# Reading a minibinder's interface with FliT

Our starting design is a 93-residue helical minibinder, and its target is the flagellar protein FliT from Bacillaceae. All structures and binding outcomes here are computed predictions, not measurements.

Target sequence: MEKQKEQFLKDYYQLTINLLEANEVELIEQLLQERGLCIEKVTELDQRNGAILMSEAIKGELMRIQPLERKLQEKLTSAKQKILAAIGSLQKEKTIKQQYGEPVAASVSGIFYDKRK

Starting binder sequence: RRRRDRRLRRRRRAIRRIAAAFAGFFEAAEAILKSRFKARVRRIRRRDRGSERARRAIRRARERYERVTELLRIIRAEAKVELDTRFIELLLQ

This is the structural model for those sequences.
């Protein structure tokens, strides 16, 4: 059972590397689902054993996974901020059109250089 | 050691319970967003069927819906990674 747990953690590691390279939401969701299956399998092995399986190899895999988790959190936070900015831009365009009409001379005073609005 | 294993198993169960609650929340949120988008499209068509203004309004509504849905999916991914990270940390303790 220790070798099986080690292998699932190696699979988890590789899926995390693939996540760090993924740029599409659909692929990210698919890879996270596959990573979740690794967690379920590891949990099942520990439950069958009646105690948490641990070895130097298992500890080694967990230790090399841990820093990648931080990088992945940062990547997703950055992706979230980009989407928030895109949504904000859509809202800004709507507010300018409602306030001044299109085109409107009054918008020249502070928003003149924003030609998209 | 036996006490430590019991605490780790309890924390693991708590993480799984939180994950299940998140899944339900995100499913409900996606359904609400889709329903509101469909209702907005129906409202636009009812008031101004077939005009260029209506088509532009529908395009803008769809773009916003797609962006907000993308945001929701990224937030779900963030939450999943946070929970997975806690799972890894628990195994190292």
């Amino acid at each position: 059972m220790e070798k099986q747990k080690e292998q699932f953690l190696k699979d988890y590691y590789q899926l995390t590397i693939n996540l760090l390279e993924a740029n599409e939401v659909e692929l990210i969701e698919q890879l996270l689902q596959e990573r979740g299956l690794c967690i379920e399998k590891v949990t099942e092995l520990d439950q069958r054993n009646g105690a948490i399986l641990m070895s130097e190899a298992i500890k080694g895999e967990l230790m090399r996974i841990q820093p990648l988790e931080r990088k992945l959190q940062e990547k997703l936070t950055s992706a979230k901020q980009k989407i928030l900015a895109a949504i904000g831009s859509l809202q800004k365009e709507k507010t300018i059109k409602q306030q001044y009409g299109e085109p409107v001379a009054a918008s020249v005073s502070g928003i003149f250089y924003d030609k998209r609005k | 050691r036996r006490r430590r294993d019991r605490r780790l198993r309890r924390r693991r169960r708590a993480i799984r319970r939180i994950a299940a609650a998140f899944a339900g929340f995100f499913e409900a949120a996606e359904a609400i967003l889709k329903s509101r988008f469909k209702a907005r499209v129906r409202r636009i068509r009812r008031r101004d069927r077939g005009s260029e203004r209506a088509r532009r309004a529908i395009r803008r509504a769809r773009e916003r819906y797609e962006r907000v849905t993308e945001l929701l999916r990224i937030i779900r991914a963030e939450a999943k990674v946070e929970l997975d990270t806690r799972f890894i940390e628990l195994l190292l303790q």

The binder's second helix makes most of the contacts. Its Leu71 and Ile74 rest against the target's helix around Ile83, its Val81 meets target Leu32, Leu72 and Leu76, and its Phe87 and Ile88 cover target Ile39, Val42, Tyr12, Leu62 and Ile65. Salt bridges run alongside. From the first helix, binder Leu8 touches target Ile52, and binder Arg12 pairs with target Asp46.

Each candidate mutates the baseline, the best binder so far, and is compared with it.

## R67L

Does R67L improve the modelled fit with the target?

Result: No, predicted binding is about the same.

Binder Arg67 lies against target Ala86, Ile87 and Leu90. Leucine suits this nonpolar patch but reaches only the first two, so arginine's long hydrocarbon stem may already do the job. We keep the starting design.

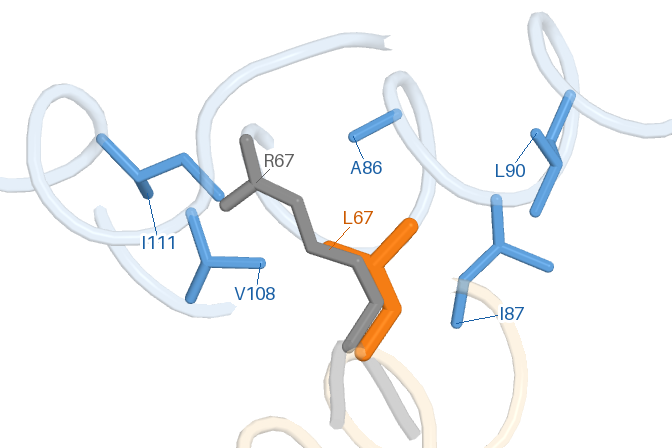
R67L near target Ala86, Ile87 and Leu90, with the old side chain gray, the new one orange and target residues blue. Only one of the repeated predictions is pictured each time, with dashes for its possible hydrogen bonds; the description keeps to bonds found in a majority of the models.

## R64L/K80R

Would you categorise R64L/K80R as enhancing, reducing or neutral for predicted affinity?

Result: Affinity-neutral in the model.

Leucine at binder position 64 settles onto target Leu90, which arginine only grazed. At binder position 80, arginine loosens lysine's contact with target Leu32. The effects may cancel, or both may be small. Neither mutation is kept.

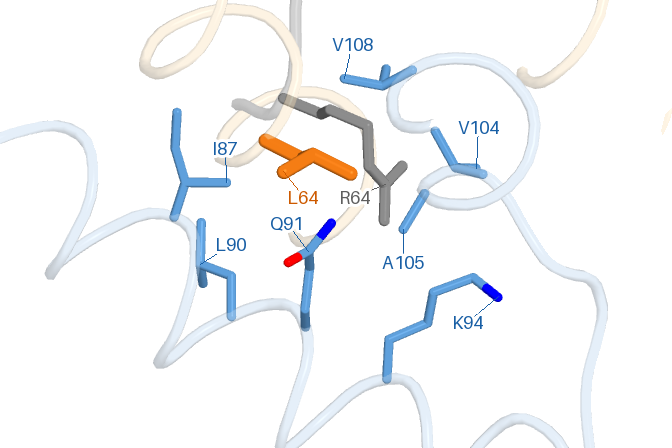
R64L beside target Leu90, Gln91 and Lys94.

## L8I

Is L8I a predicted upgrade?

Result: Yes, it is computed to be an upgrade.

Both side chains pack against Ile52 in a target loop, so look at their neighbours. Binder Asp5 now touches Ile52 and hydrogen-bonds to its backbone, while binder Arg12 gains target Thr43. Isoleucine branches closer to the backbone, which perhaps seats the first helix more snugly. L8I enters the baseline.

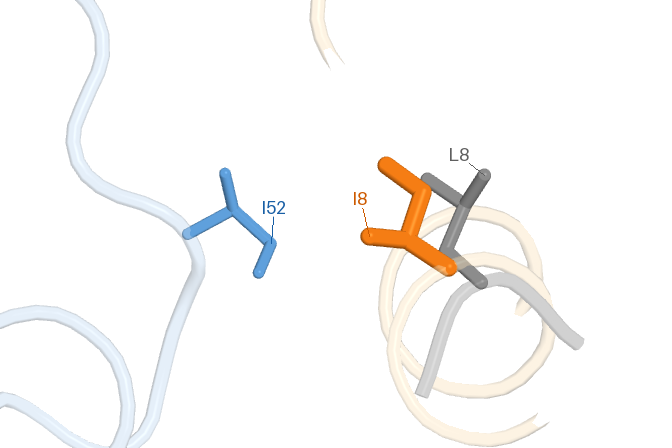
L8I against target Ile52.

## V68K

How would you classify V68K for predicted affinity?

Result: Neutral, by the prediction.

Binder Val68 only brushes target Ile87. Lysine brushes Ile111 as well, but its charge finds no steady partner, suggesting a peripheral position. The baseline stands.

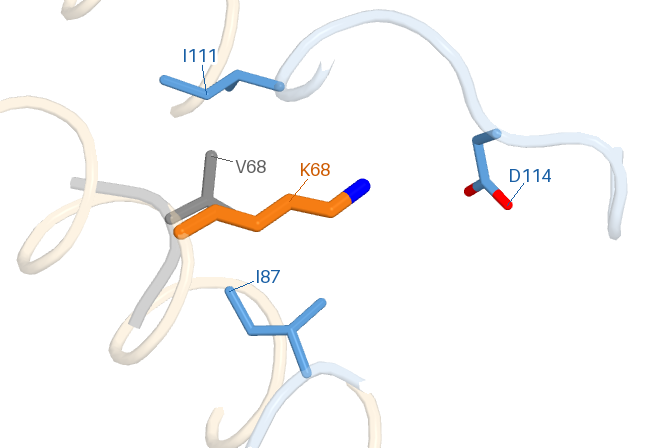
V68K near target Ile87, Ile111 and Asp114.

## R60F/L71V

What is the predicted binding verdict on R60F/L71V?

Result: Indifferent, with no real change computed.

Binder Arg60 has no lasting contact, whereas phenylalanine lies against target Leu90 and Lys94. Meanwhile, the shorter Val71 holds target Ile83 and Leu84 but loses Ile87. A gain may offset a loss, though the pair cannot tell us. Both are dropped.

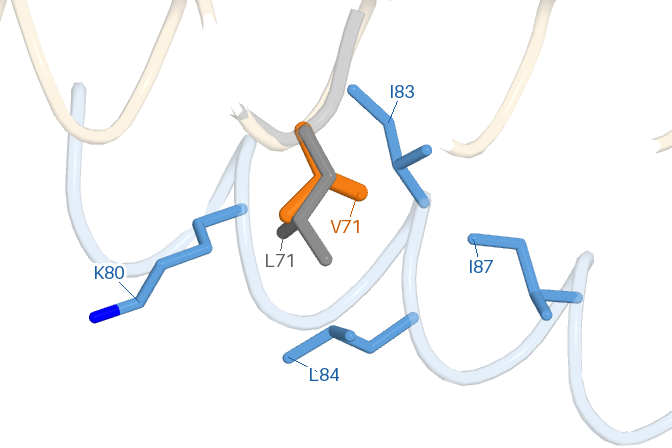
L71V among target Lys80, Ile83, Leu84 and Ile87.

## E70D/L92I

Is E70D/L92I expected to weaken or strengthen binding?

Result: Neither; predicted binding holds steady.

Shortening the acid at binder position 70 trades target Ile83 for Val25, leaving a charge against nonpolar surface either way. Binder Ile92 keeps leucine's contacts with target Leu62 and Gln66 and adds Met63. Neither conservative swap is retained.

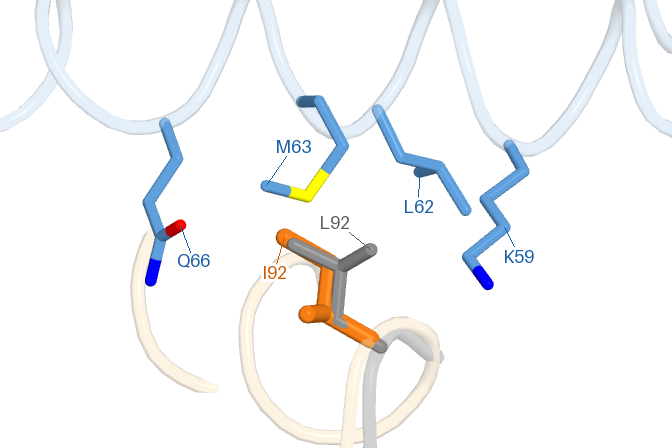
L92I beside target Leu62, Met63 and Gln66.

## D84S/E89N

Does D84S/E89N improve modelled complementarity?

Result: No, predicted binding is essentially unchanged.

Binder Asp84 packs against target Arg35 and Ile39 and forms a salt bridge with the arginine. Serine instead hydrogen-bonds to target Tyr12, Arg35 and Glu69. Binder Asn89 turns a faint contact with target Gln66 into a hydrogen bond. One polar network seems to substitute for another, and the baseline stays.

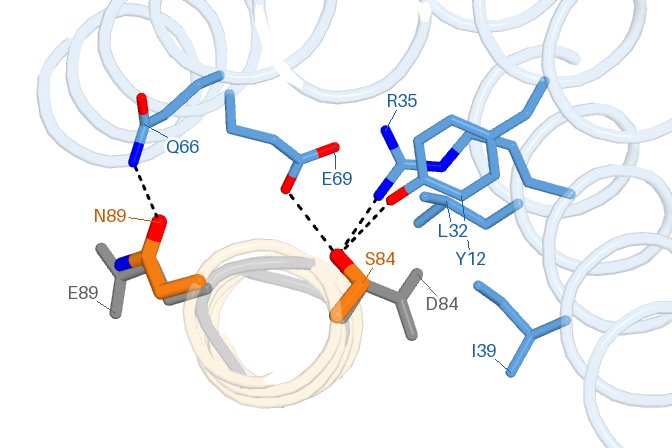
D84S/E89N among target Tyr12, Arg35, Gln66 and Glu69.

## A77E/F87K

Into which category of predicted affinity does A77E/F87K fall?

Result: Affinity-reducing in the model.

Binder Ala77 sits just clear of target Ile28, Leu32 and Leu76, and glutamate presses a charge against both leucines. Binder Lys87 keeps phenylalanine's contact with target Ile39 but loses Val42. The binder shifts, and its Arg73 loses the salt bridge to target Glu26. Charge on nonpolar surface is a plausible cause, but either mutation could be responsible. We discard both.

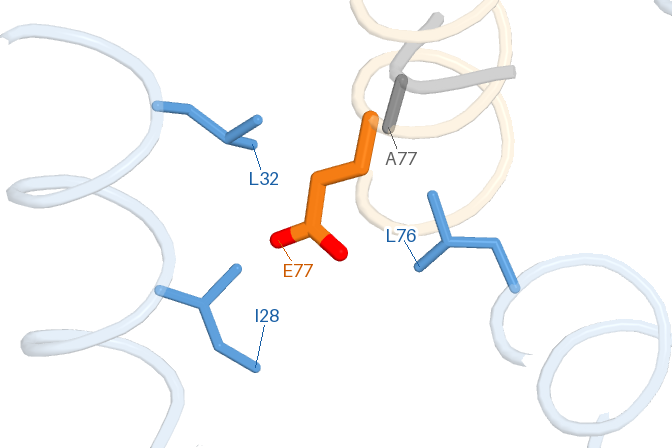
A77E facing target Ile28, Leu32 and Leu76.

## R16L/L71F

Does the model count R16L/L71F as an upgrade?

Result: No, more of a predicted sidegrade.

Leucine at binder position 16 gives up arginine's faint touch on target Thr43. Binder Phe71 keeps target Ile83, Leu84 and Ile87 and adds Lys80. There appears to be room for a ring, but the pair brings no advantage and is set aside.

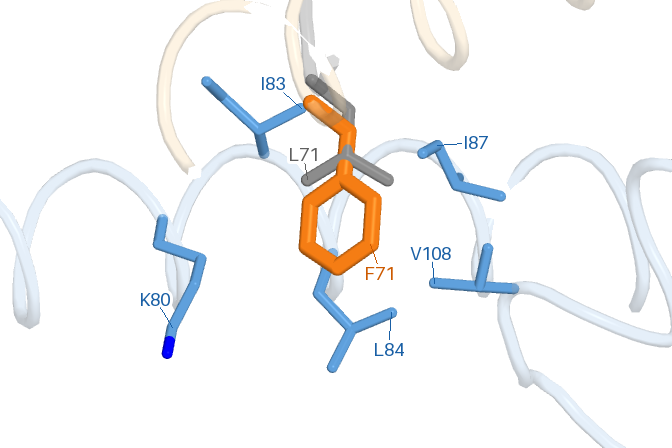
L71F against target Lys80, Ile83, Leu84 and Ile87.

## R12W/E78Q

Would you classify R12W/E78Q as raising, lowering or preserving predicted affinity?

Result: Preserving it; the computed outcome is neutral.

Binder Trp12 packs against target Ile39, abandoning arginine's contact with Thr43 and salt bridge to Asp46. Binder Gln78 loses the salt bridge to target Lys80 but keeps the packing and the hydrogen bond to Thr77. These exposed charge pairs may contribute little, or new packing may compensate. The baseline holds.

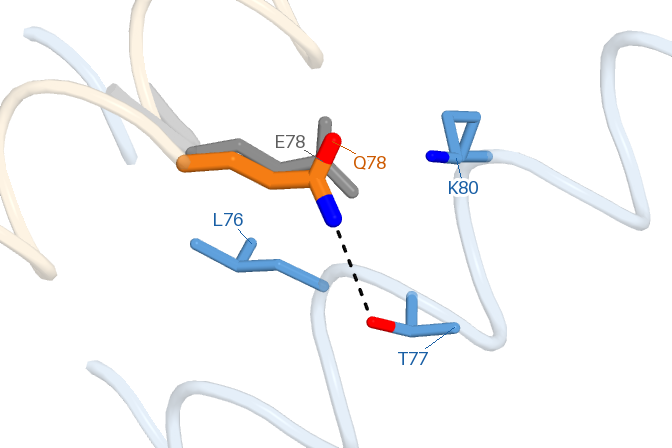
E78Q beside target Leu76, Thr77 and Lys80.

## R12K/A77I

What verdict does the model give R12K/A77I?

Result: Unfavorable, with weaker predicted binding.

Binder Lys12 preserves the salt bridge to target Asp46 but loses Thr43. Binder Ile77 packs against target Ile28, Glu29, Leu32 and Leu76, far more than alanine does, yet binder Arg73 and Ile74 lose packing around target Val25, Glu26 and Glu29. Crowding at position 77 would fit both this result and A77E/F87K, although neither isolates it. The pair is rejected.

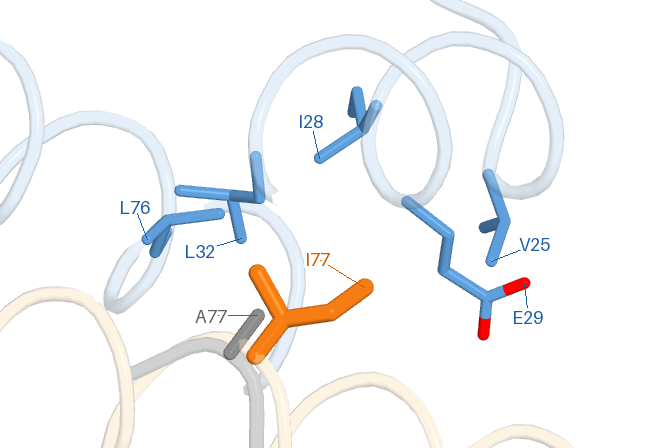
A77I among target Ile28, Glu29, Leu32 and Leu76.

## R40D

Should we expect R40D to weaken or strengthen binding?

Result: Neither; predicted binding stays level.

Binder Arg40 sits near target Lys94, another positive charge. Aspartate removes that pairing and touches target Val104, but forms no salt bridge. Any repulsion was probably mild, and we keep arginine.

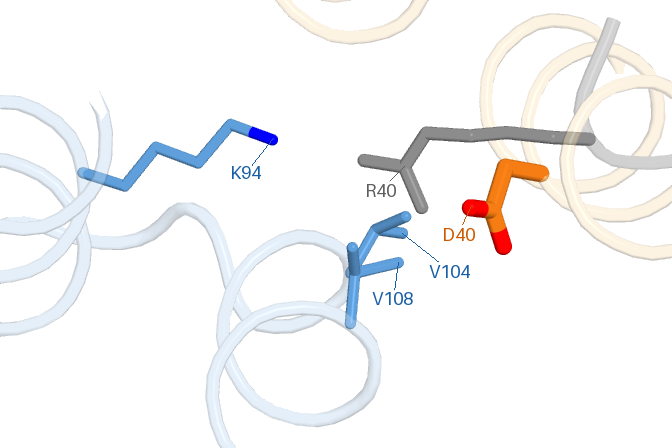
R40D near target Lys94, Val104 and Val108.

## E70R

Does E70R make the modelled interface more complementary?

Result: No, predicted binding hardly moves.

Arginine at binder position 70 spans target Val25 and Ile83, where glutamate meets only Ile83. Elsewhere, contacts are both gained and lost. The sign of the charge seems unimportant on this nonpolar patch, and the baseline is unchanged.

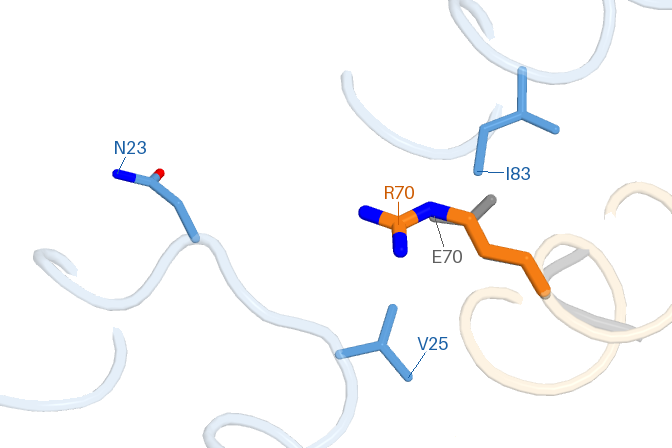
E70R near target Asn23, Val25 and Ile83.

## E78H

How would you categorise the predicted effect of E78H?

Result: It is computed to be affinity-neutral.

Binder His78 keeps glutamate's packing on target Leu76 and Lys80 and adds Gln73. It hydrogen-bonds to Lys80, replacing the salt bridge there and the hydrogen bond to Thr77. The exchange looks even, so glutamate stays.

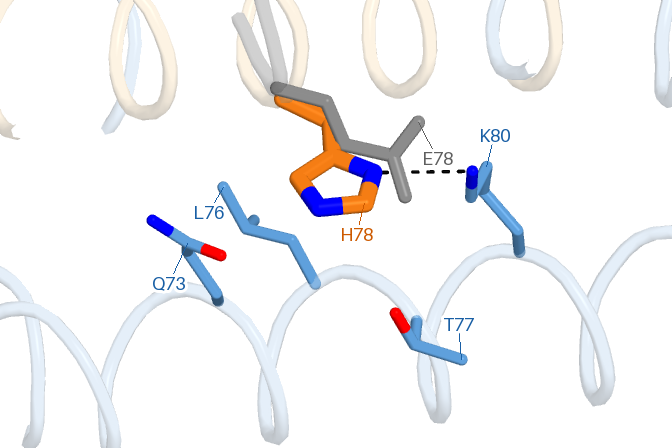
E78H among target Gln73, Leu76, Thr77 and Lys80.

## K80L

Is K80L expected to be an upgrade?

Result: No, the prediction is a sidegrade.

In this baseline, binder Lys80 only skims target Leu32, Gly36 and Ile39. Leucine makes no lasting contact, and a nonpolar side chain can offer little to a surface it does not reach. We keep lysine.

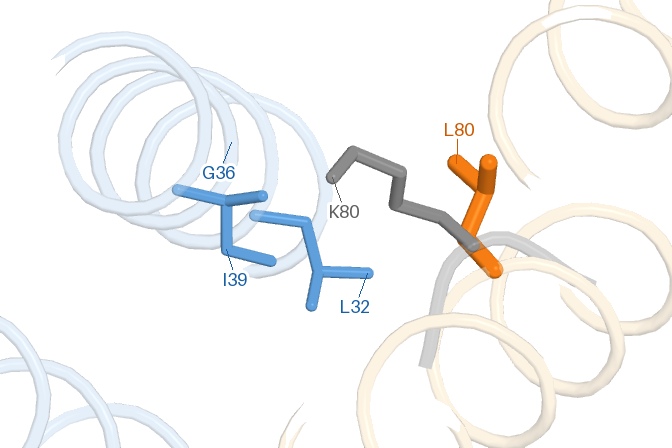
K80L near target Leu32, Gly36 and Ile39.

## I74V

Where would you class I74V on predicted affinity?

Result: Neutral in the model.

Valine at binder position 74 retains target Lys80 and Ile83 and exchanges Val25 for Ala79. The patch apparently accepts either branched side chain, and isoleucine remains.

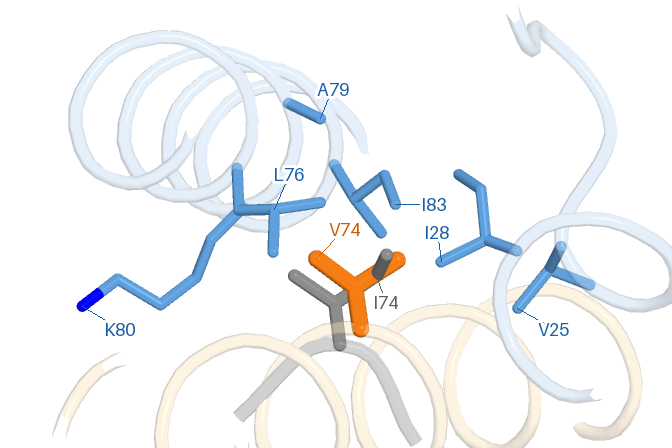
I74V among target Val25, Ala79, Lys80 and Ile83.

## E63D

What is the computed verdict on E63D?

Result: Indifferent, with no real change in predicted binding.

Binder Glu63 reaches target Leu90, and the shorter aspartate does not. An acid resting on a leucine probably contributes little to begin with. The mutation is not kept.

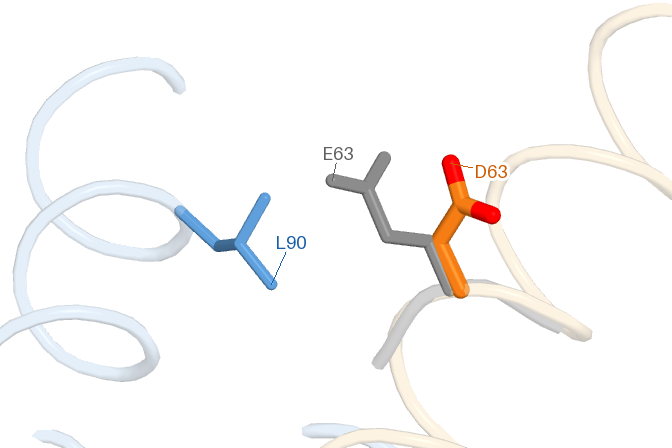
E63D near target Leu90.

## E78K

Does E78K weaken or strengthen predicted binding?

Result: Neither; it is computed to be steady.

Reversing the charge at binder position 78 removes the salt bridge to target Lys80. Lysine still packs against target Leu76 and Lys80 and hydrogen-bonds to Thr77. Together with glutamine and histidine, it suggests that packing and hydrogen bonding suffice here. The baseline stands.

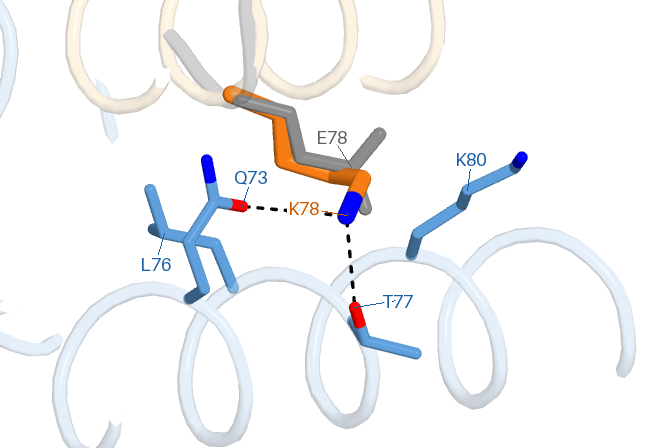
E78K beside target Leu76, Thr77 and Lys80.

## R60Y/E70L

Does R60Y/E70L improve modelled complementarity with the target?

Result: Yes, predicted binding improves.

Where binder Arg60 has no stable partner, tyrosine packs against target Leu90 and Lys94 and hydrogen-bonds to Gln91. Binder Leu70 extends glutamate's contact with target Ile83 to Val25 and Ile111. Binder Arg67 also gains a hydrogen bond to the backbone of target Ala86.

Tyrosine offers a hydroxyl that phenylalanine lacks, and leucine covers nonpolar surface without bringing a charge. Either could explain the gain, since neither is tested alone. Binder Arg73 loses packing on target Glu26 and Glu29 here too, so that loss alone cannot explain the setbacks involving position 77. Both mutations enter the baseline.

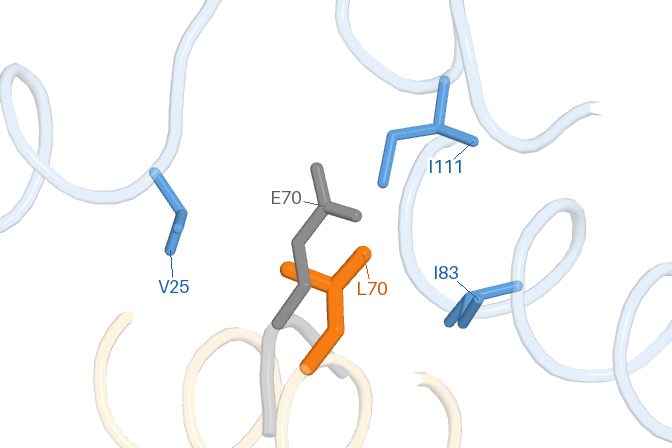
E70L against target Val25, Ile83 and Ile111.

## The resulting design

The best design overall is L8I/R60Y/E70L. It is predicted to bind better than the start, and its interface is modelled with confidence.

Final binder sequence: RRRRDRRIRRRRRAIRRIAAAFAGFFEAAEAILKSRFKARVRRIRRRDRGSERARRAIRYARERYERVTLLLRIIRAEAKVELDTRFIELLLQ

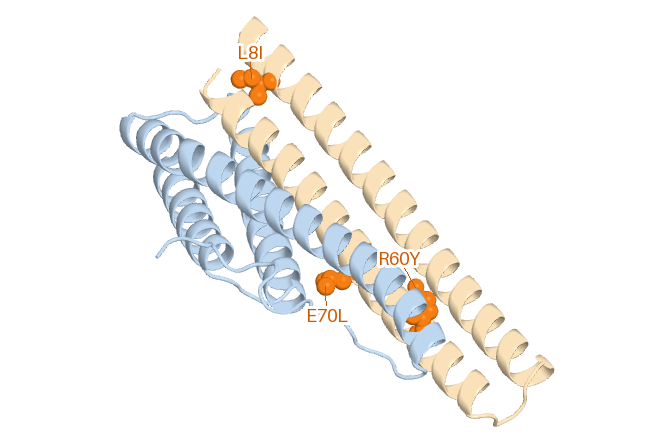
The whole final complex, with the target pale blue, the binder pale orange and side chains that differ from the start as orange spheres.

## What does FliT want from a binder?

The predictions favor a long, largely nonpolar helical face. Binder positions 71 and 74 cover the target around Ile83 and tolerate some variation in hydrophobic size. Binder Val81, Phe87, Ile88, Leu91 and Leu92 continue that face toward target Leu62, although Val81, Ile88 and Leu91 are never varied here.

The predicted gains come from isoleucine at binder position 8, against target Ile52, and from Tyr60 and Leu70 together. That pair places a hydrogen-bonding ring by target Leu90 and Gln91 and an uncharged side chain by target Val25 and Ile83.

Along the polar border, binder Arg73 and Arg76 face target Glu26 and Glu29 and remain untested. The salt bridges from binder positions 12, 78 and 84 appear replaceable when other contacts remain, and position 78 accepts either charge.

The predictions favor keeping binder position 77 small and position 87 large and nonpolar. Avoid bulk at the first and charge at either, remembering that this evidence comes from paired mutations. Finally, added contacts alone do not promise better predicted binding, so always check what happens to the neighbours.